# Editing a minibinder against a ParB/Sulfiredoxin domain protein

The target, a bacterial ParB/Sulfiredoxin domain-containing protein: MSYKLKTINPTKEIFSYRLDEYDCFELRTGICSLYLSENEANSIHKKEKISGESDVLYCRNLAKDLYQSKYFENINFQDVTFSIRMHHQNCGHFDFTDGQHRVCIAKHLNVKALFANIEPQENAYFSSCSACMCKQKIEKENKKFKNKILKLLRFSKNPELPNDILDVDYMNFNEGFYFSNFINELNMLR

The starting minibinder, 64 residues long: MLSLAEVWREYREAKRISKDPESKRLVRMLLSIAYILESVESPELARQATKNAARVIRALRARQ

Computed backbone of the complex, before any changes:
């Protein structure tokens, strides 16, 4: 197993996330917290009183820290303990060892050149990423039941199946609005 | 179009009758969407949250 330090454009890649409603505000609600204004996010936080990774403020605070530290611009962060580590699988998608939230944020912030430690595709052990394997299992079950209900619950976890999710299924309905609110707030921090 | 009052009504009913873990998860999701609808100022985010609530309500009804 051999990571190589590489640069990728995360907006052109597809990532397999292992996240659920306890790890991500968007997976809990269907709206990415980065689309909210500071006032909206704070209001929701006060009402929900949730702490941890699915807190409405978690990804927002992480994004602010990454932006202020110039994390995405400084290749040297990939030599330390919170470096991004991924596996480029034979299906063309990326699995994570670490850095799921940071890459998700980078994609939302339209970072074009992301530094990461990547085990290259030519070394891949698996034919498909974890999310693709989960989708294949779900599709097999849908054919058995001939039932549109499972398709309607696509954004929900099925506790009887692995719930890894591709970012294209996760991010599609938020992308257009994202840049009007949060990017302006980040620019004001600089 | 689904109103915030209708979302709260659907939430209360679903909370009362939902027994299985998946239905309870969807009930928690609907609660969070109700808080979003109380807090958002953007019409576009309100429309998106309303669509999300409708999806969750349909999923809850399909399990009942």
């Amino acid at each position: 197993m051999s990571y190589k330090l590489k640069t990728i454009n995360p907006t052109k890649e597809i990532f397999s996330y292992r996240l659920d409603e306890y790890d991500c505000f968007e997976l809990r609600t269907g709206i990415c917290s980065l689309y909210l204004s500071e006032n909206e996010a704070n209001s929701i936080h006060k009402k929900e009183k949730i702490s941890g990774e699915s807190d409405v403020l978690y990804c927002r605070n992480l994004a602010k820290d990454l932006y202020q530290s110039k994390y995405f611009e400084n290749i040297n962060f990939q030599d330390v303990t919170f470096s991004i580590r991924m596996h480029h699988q034979n299906c063309g998608h990326f699995d994570f060892t670490d850095g799921q939230h940071r890459v998700c944020i980078a994609k939302h912030l339209n970072v074009k050149a992301l530094f990461a430690n990547i085990e290259p595709q030519e070394n891949a052990y698996f034919s498909s990423c974890s999310a693709c394997m989960c989708k294949q299992k779900i599709e097999k079950e849908n054919k058995k039941f001939k039932n549109k209900i499972l398709k309607l619950l696509r954004f929900s976890k099925n506790p009887e199946l692995p719930n890894d999710i591709l970012d294209v299924d996760y991010m599609n309905f938020n992308e257009g609005f994202y840049f009007s609110n949060f990017i302006n707030e980040l620019n004001m921090l600089r | 179009m689904l109103s915030l009052a209708e979302v709260w009504r659907e939430y209360r009913e679903a909370k009362r009758i939902s027994k299985d873990p998946e239905s309870k998860r969807l009930v928690r999701m609907l609660l969070s969407i109700a808080y979003i609808l109380e807090s958002v100022e953007s019409p576009e985010l309100a429309r998106q949250a309303t669509k999300n609530a409708a999806r969750v309500i349909r999923a809850l009804r399909a399990r009942q």

The site combined hydrophobic target residues, including F25, I31, L36 and I44, with charged ones such as E21, E40, K47 and E48. The binder met it with helix 2, helix 3 and the loop between them. All structures and outcomes here were computed, and none came from an experiment. Each round was compared with the baseline, the best design up to that point.

## Round 1: L45→Y

The L45→Y variant was predicted to associate far less readily than the baseline. On binder helix 3, L45 had nestled against target Y35, L36 and F177. Tyrosine left no reliable binding pose, perhaps because its larger ring did not fit there.

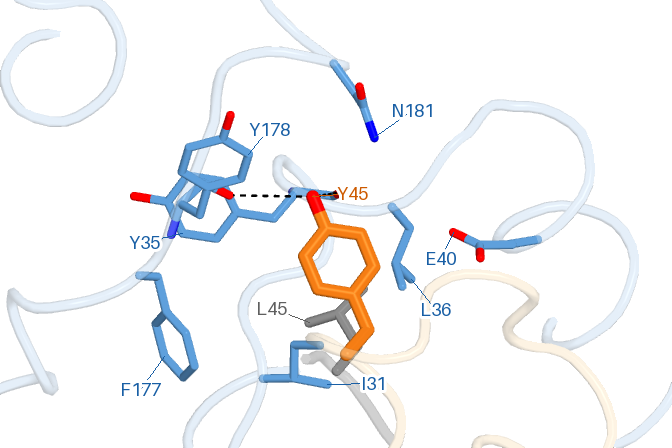
L45→Y, with the old side chain in gray, the new in orange, and target residues including Y35, L36 and F177 in blue. Throughout, dashed lines are the polar contacts of just the one model drawn; the description keeps to bonds found in a majority of the models.

## Round 2: E44→I and L45→N

For E44→I with L45→N, binding was expected to fall steeply. On helix 3, position 44 traded target F177 for Y178, while N45 gave up leucine's hydrophobic contacts to hydrogen-bond with target E40. The binder shifted, and its M29 and V40 lost their packing. Either substitution could have been responsible.

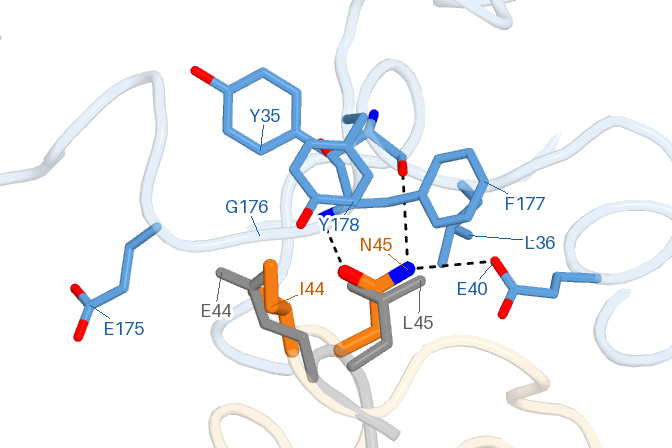
L45→N and E44→I, with target Y35, L36, E40, F177 and Y178.

## Round 3: R25→A and Q48→N

The computed verdict on R25→A with Q48→N was strongly unfavorable. R25, on helix 2, had rested against target E21, and Q48, on helix 3, against target I31. The shorter side chains may have fallen short of those partners, and the binder could not be placed with confidence.

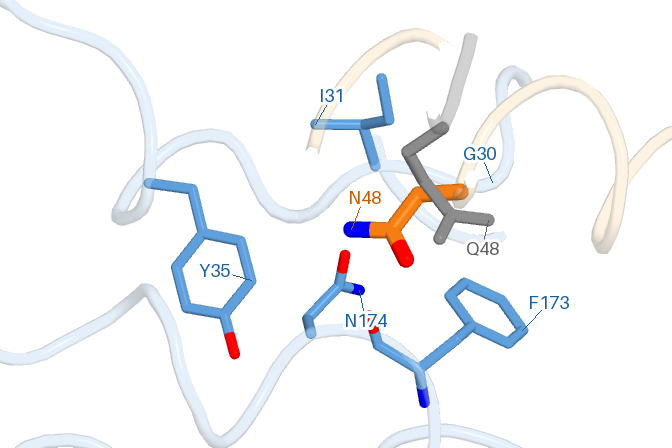
Q48→N overlaid on the earlier pose, near target G30, I31 and Y35.

## Round 4: A49→V

A49→V came out as highly detrimental in the prediction. This helix 3 alanine had only grazed target I31. Valine made fuller contact, but the binder moved and its E44 left target F177, suggesting that there was little room for extra bulk.

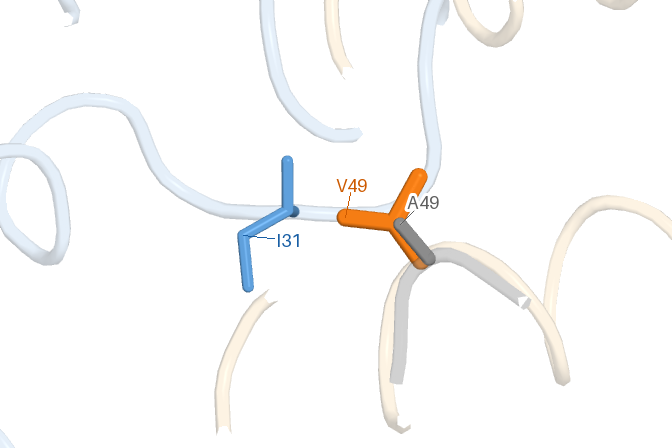
A49→V beside target I31.

## Round 5: R28→F

With R28→F, the binder was predicted to associate much less readily. Its helix 2 arginine had hydrogen-bonded to target Y22. A phenylalanine side chain cannot make that bond, which may be why no dependable pose emerged.

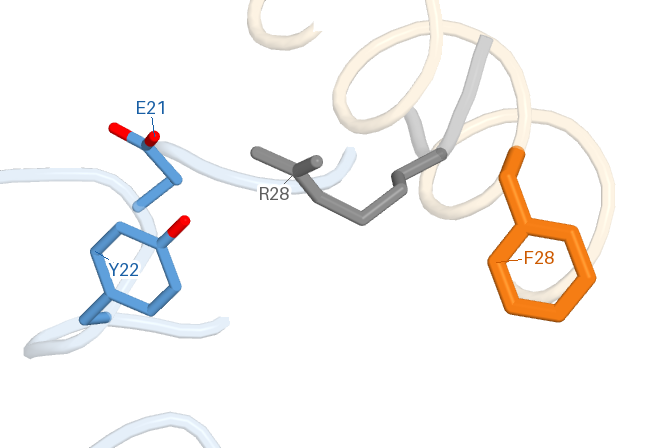
R28→F overlaid on the earlier pose, with target E21 and Y22.

## Round 6: R28→M and S42→V

For R28→M with S42→V, the model expected binding to drop sharply. Methionine could not replace arginine's hydrogen bond to target Y22, and branched valine may have disturbed the loop where S42 made a backbone hydrogen bond with target E40. The pose was too uncertain to check either idea.

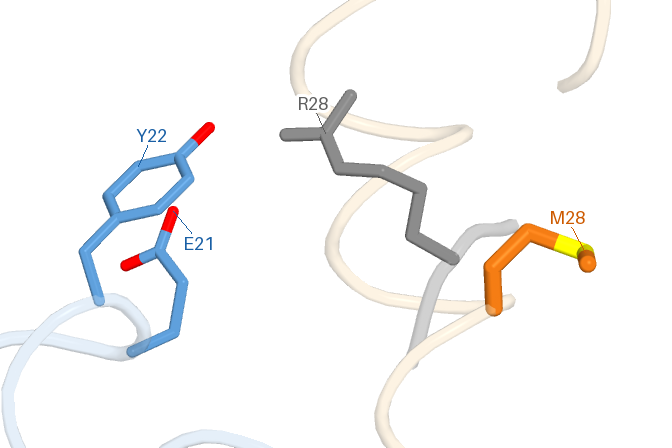
R28→M laid onto the earlier pose, beside target E21 and Y22.

## Round 7: I36→N

The modelled verdict on I36→N was very unfavorable. From helix 2, I36 had reached in among target F25, T29, I31 and I44. Burying a polar amide in such a greasy patch was probably costly, and no convincing complex was found.

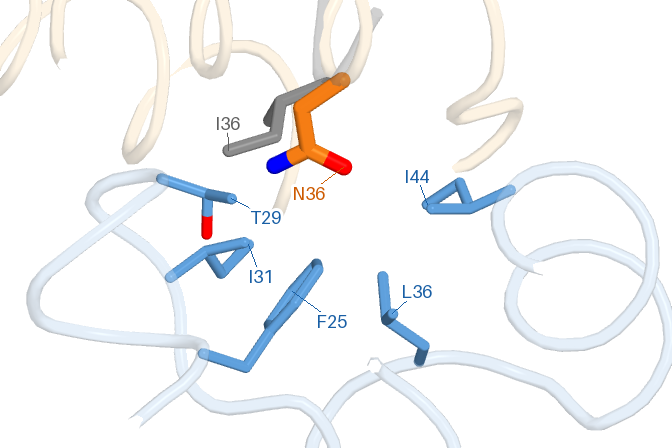
I36→N among target F25, T29, I31, L36 and I44.

## Round 8: E41→K

E41→K was roughly inconsequential for predicted binding, so the baseline stayed. This loop glutamate had sat near the similarly charged target E40. Lysine removed that pairing and kept the backbone hydrogen bond in a shifted pose, suggesting that side-chain charge mattered little here.

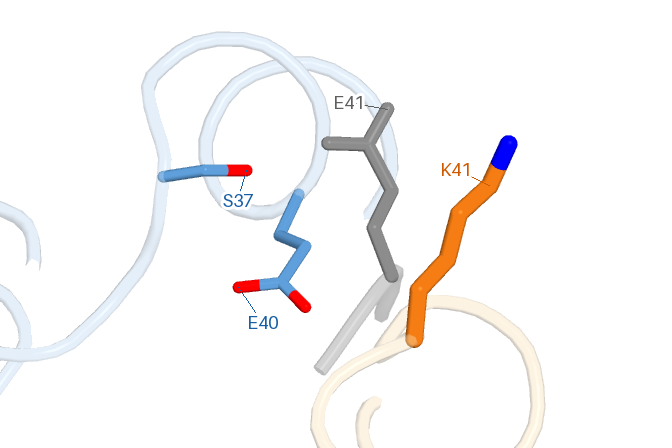
E41→K with target S37 and E40.

## Round 9: R55→W

The R55→W variant was modelled as associating far less readily. Neither side chain at this helix 3 position held a steady contact with the target. The pose shifted, separating binder E41 from the like charge of target E40, but the contacts did not explain the loss.

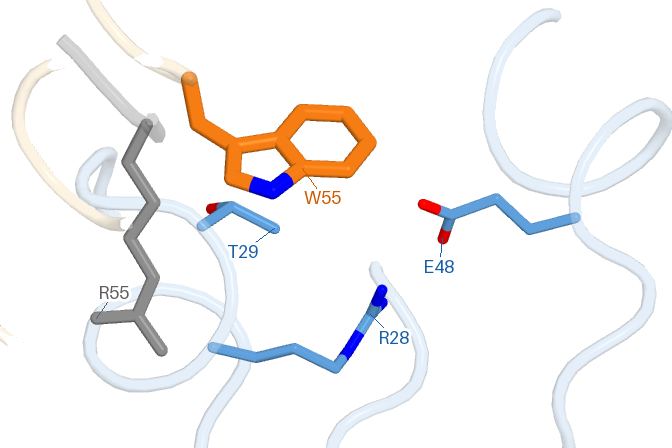
R55→W, with the old binder laid onto the new pose and target R28, T29 and E48 drawn.

## Round 10: V40→K

Predicted binding fell a long way with V40→K. The loop valine had leaned on target E40. Although lysine offered an opposite charge, it produced no trustworthy pose, so compact packing may have counted for more than a possible salt bridge.

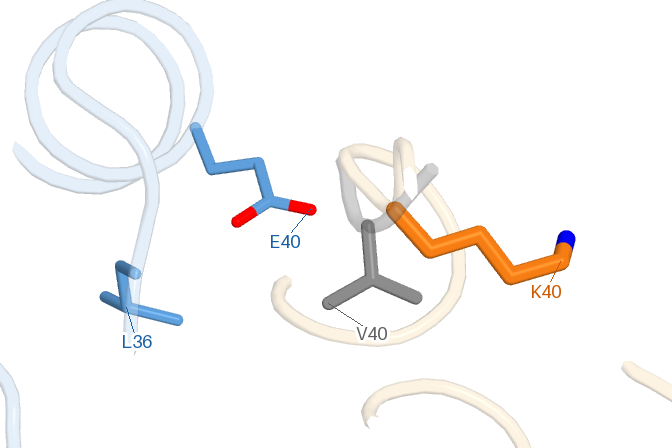
V40→K near target L36 and E40.

## Round 11: Y35→E

For Y35→E, the computed binding verdict was decidedly unfavorable. The helix 2 tyrosine had lain against target K47 and E48. Glutamate removed that broad surface and may have repelled E48, and the binder's placement became uncertain.

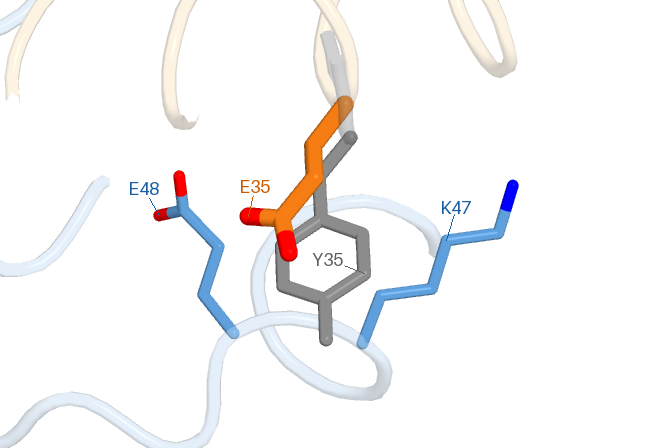
Y35→E with target K47 and E48.

## Round 12: R55→L

R55→L was predicted to be beneficial and became the new baseline. Like arginine and tryptophan, leucine made no lasting target contact from this helix 3 position. The binder shifted and its E44 came off target F177. An indirect effect on the helix was possible, but the contacts did not reveal why leucine helped where tryptophan hurt.

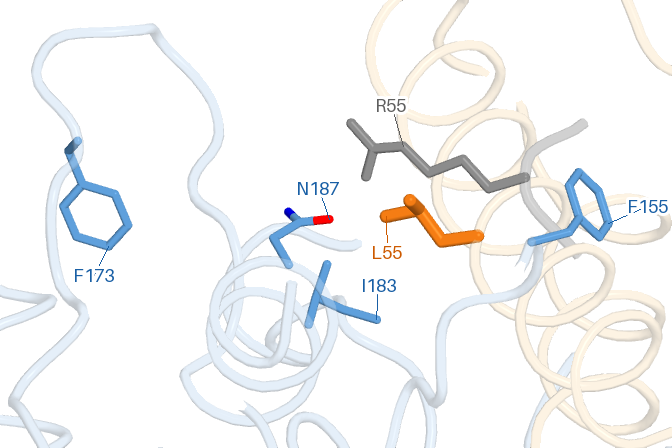
R55→L, with target F155, F173, I183 and N187.

## Round 13: E22→I and I36→V

Adding E22→I and I36→V gave a variant predicted to associate more readily, and both joined R55→L in the baseline. On helix 2, E22 had brushed target N163, whereas I22 had no regular partner. V36 kept target T29 and I44 but let go of F25 and I31. Unlike asparagine, it preserved the position's hydrophobic character.

As the pose adjusted, binder R25 took over a salt bridge to target E21 that binder R28 had made in the previous baseline. That R28 now packed against target Y22 instead of hydrogen-bonding to it, and sat near the target's own R28. Neither substitution was tried alone, so the credit belonged to the pair.

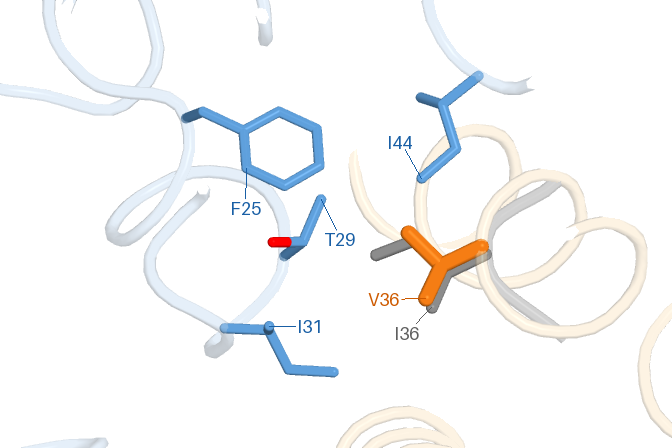
I36→V with target F25, T29, I31 and I44.

## Round 14: S39→D and L45→N

With S39→D and L45→N, the model expected binding to fall heavily. On helix 2, D39 retained serine's hydrogen bond to target S43 and gained a salt bridge with K47, but lost contact with I44. Binder L45 had by now only skimmed the target, and N45 settled against target I31. The pose moved and binder V40 lost its packing. Lost nonpolar contact may have outweighed the new salt bridge, though the substitutions could not be separated.

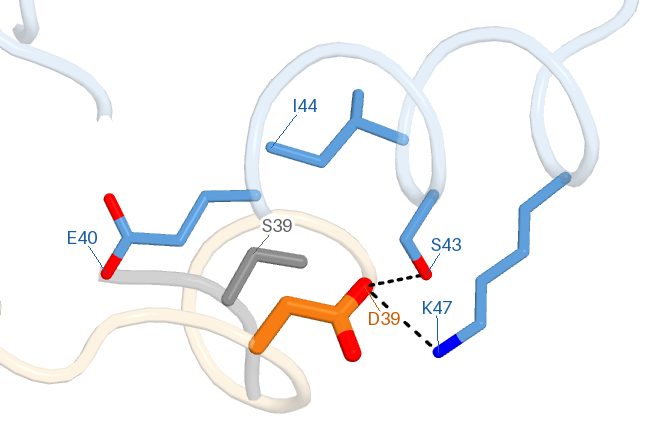
S39→D with target E40, S43, I44 and K47.

## Round 15: I22→N and R28→Q

The predicted verdict on I22→N with R28→Q was sharply unfavorable. Position 22 had no stable partner before or after, while Q28 lost arginine's contact with target Y22. The shifted binder also lost hydrogen bonds from S42 to target E40 and from N52 to target T29. This was consistent with the arginine helping to hold the pose, although N22 may have contributed.

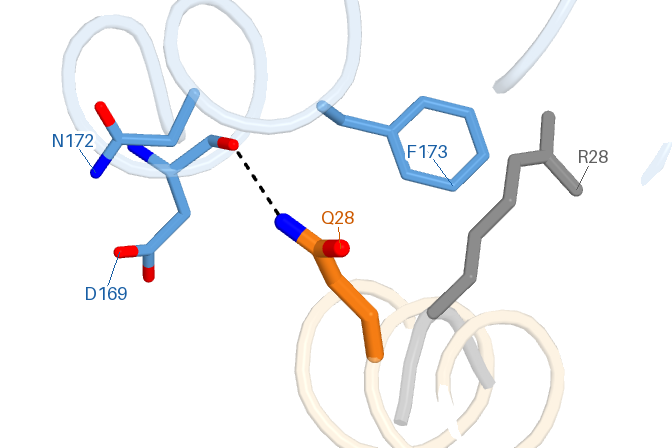
R28→Q, with the old binder laid onto the new pose and target D169, N172 and F173 drawn.

## Round 16: R25→H and Y35→N

R25→H with Y35→N was computed to be severely detrimental. On helix 2, R25 had formed a salt bridge with target E21, and Y35 had covered target K47 and E48. Histidine is mostly uncharged and asparagine is small, so both interactions were plausibly weakened. No reliable pose remained.

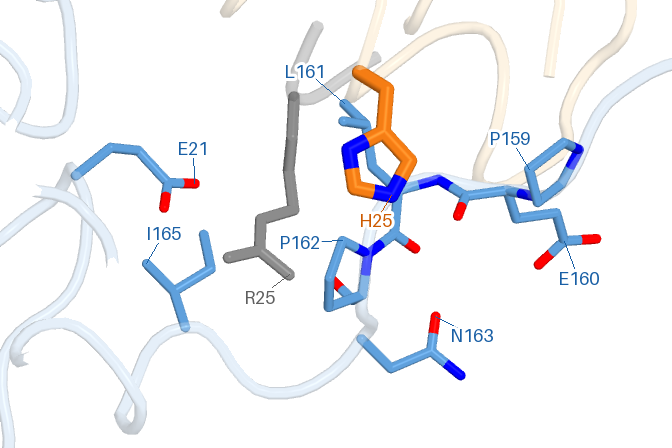
R25→H overlaid on the earlier pose, with target residues including E21, E160 and N163.

## The final design: E22→I, I36→V and R55→L

The best design came from round 13. It had a confidently modelled interface and was predicted to bind far better than the start.

Its sequence: MLSLAEVWREYREAKRISKDPISKRLVRMLLSIAYVLESVESPELARQATKNAALVIRALRARQ

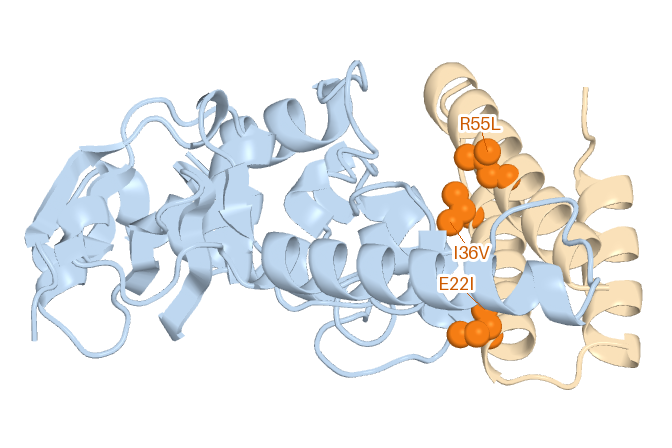
The final complex, with the target in pale blue, the binder in pale orange, and the side chains from E22→I, I36→V and R55→L as orange spheres.

## What this target wants from a binder

The predictions favored an interface carried mainly by helix 2: arginines at 25 and 28 facing target E21 and Y22, an aromatic ring at 35 across target K47 and E48, and a branched hydrophobic residue at 36 against target T29 and I44. Binder S32 and S39 added hydrogen bonds and E38 a salt bridge, though none was tested alone.

Beyond that helix, the favored design kept a compact V40 and the loop's backbone hydrogen bonds to target E40, while binder Q48 and N52 met the target stretch from T29 to I31. Helix 3 did best with leucine at 45, a small residue at 49 and leucine at 55, even though that last position had no steady contact.

The predictions argued against a polar residue at 36, an acid at 35, lysine at 40, extra bulk at 45 or 49, tryptophan at 55, and every replacement tried for binder R28. A new contact was not enough by itself, as several variants gained one while losing others and fared much worse.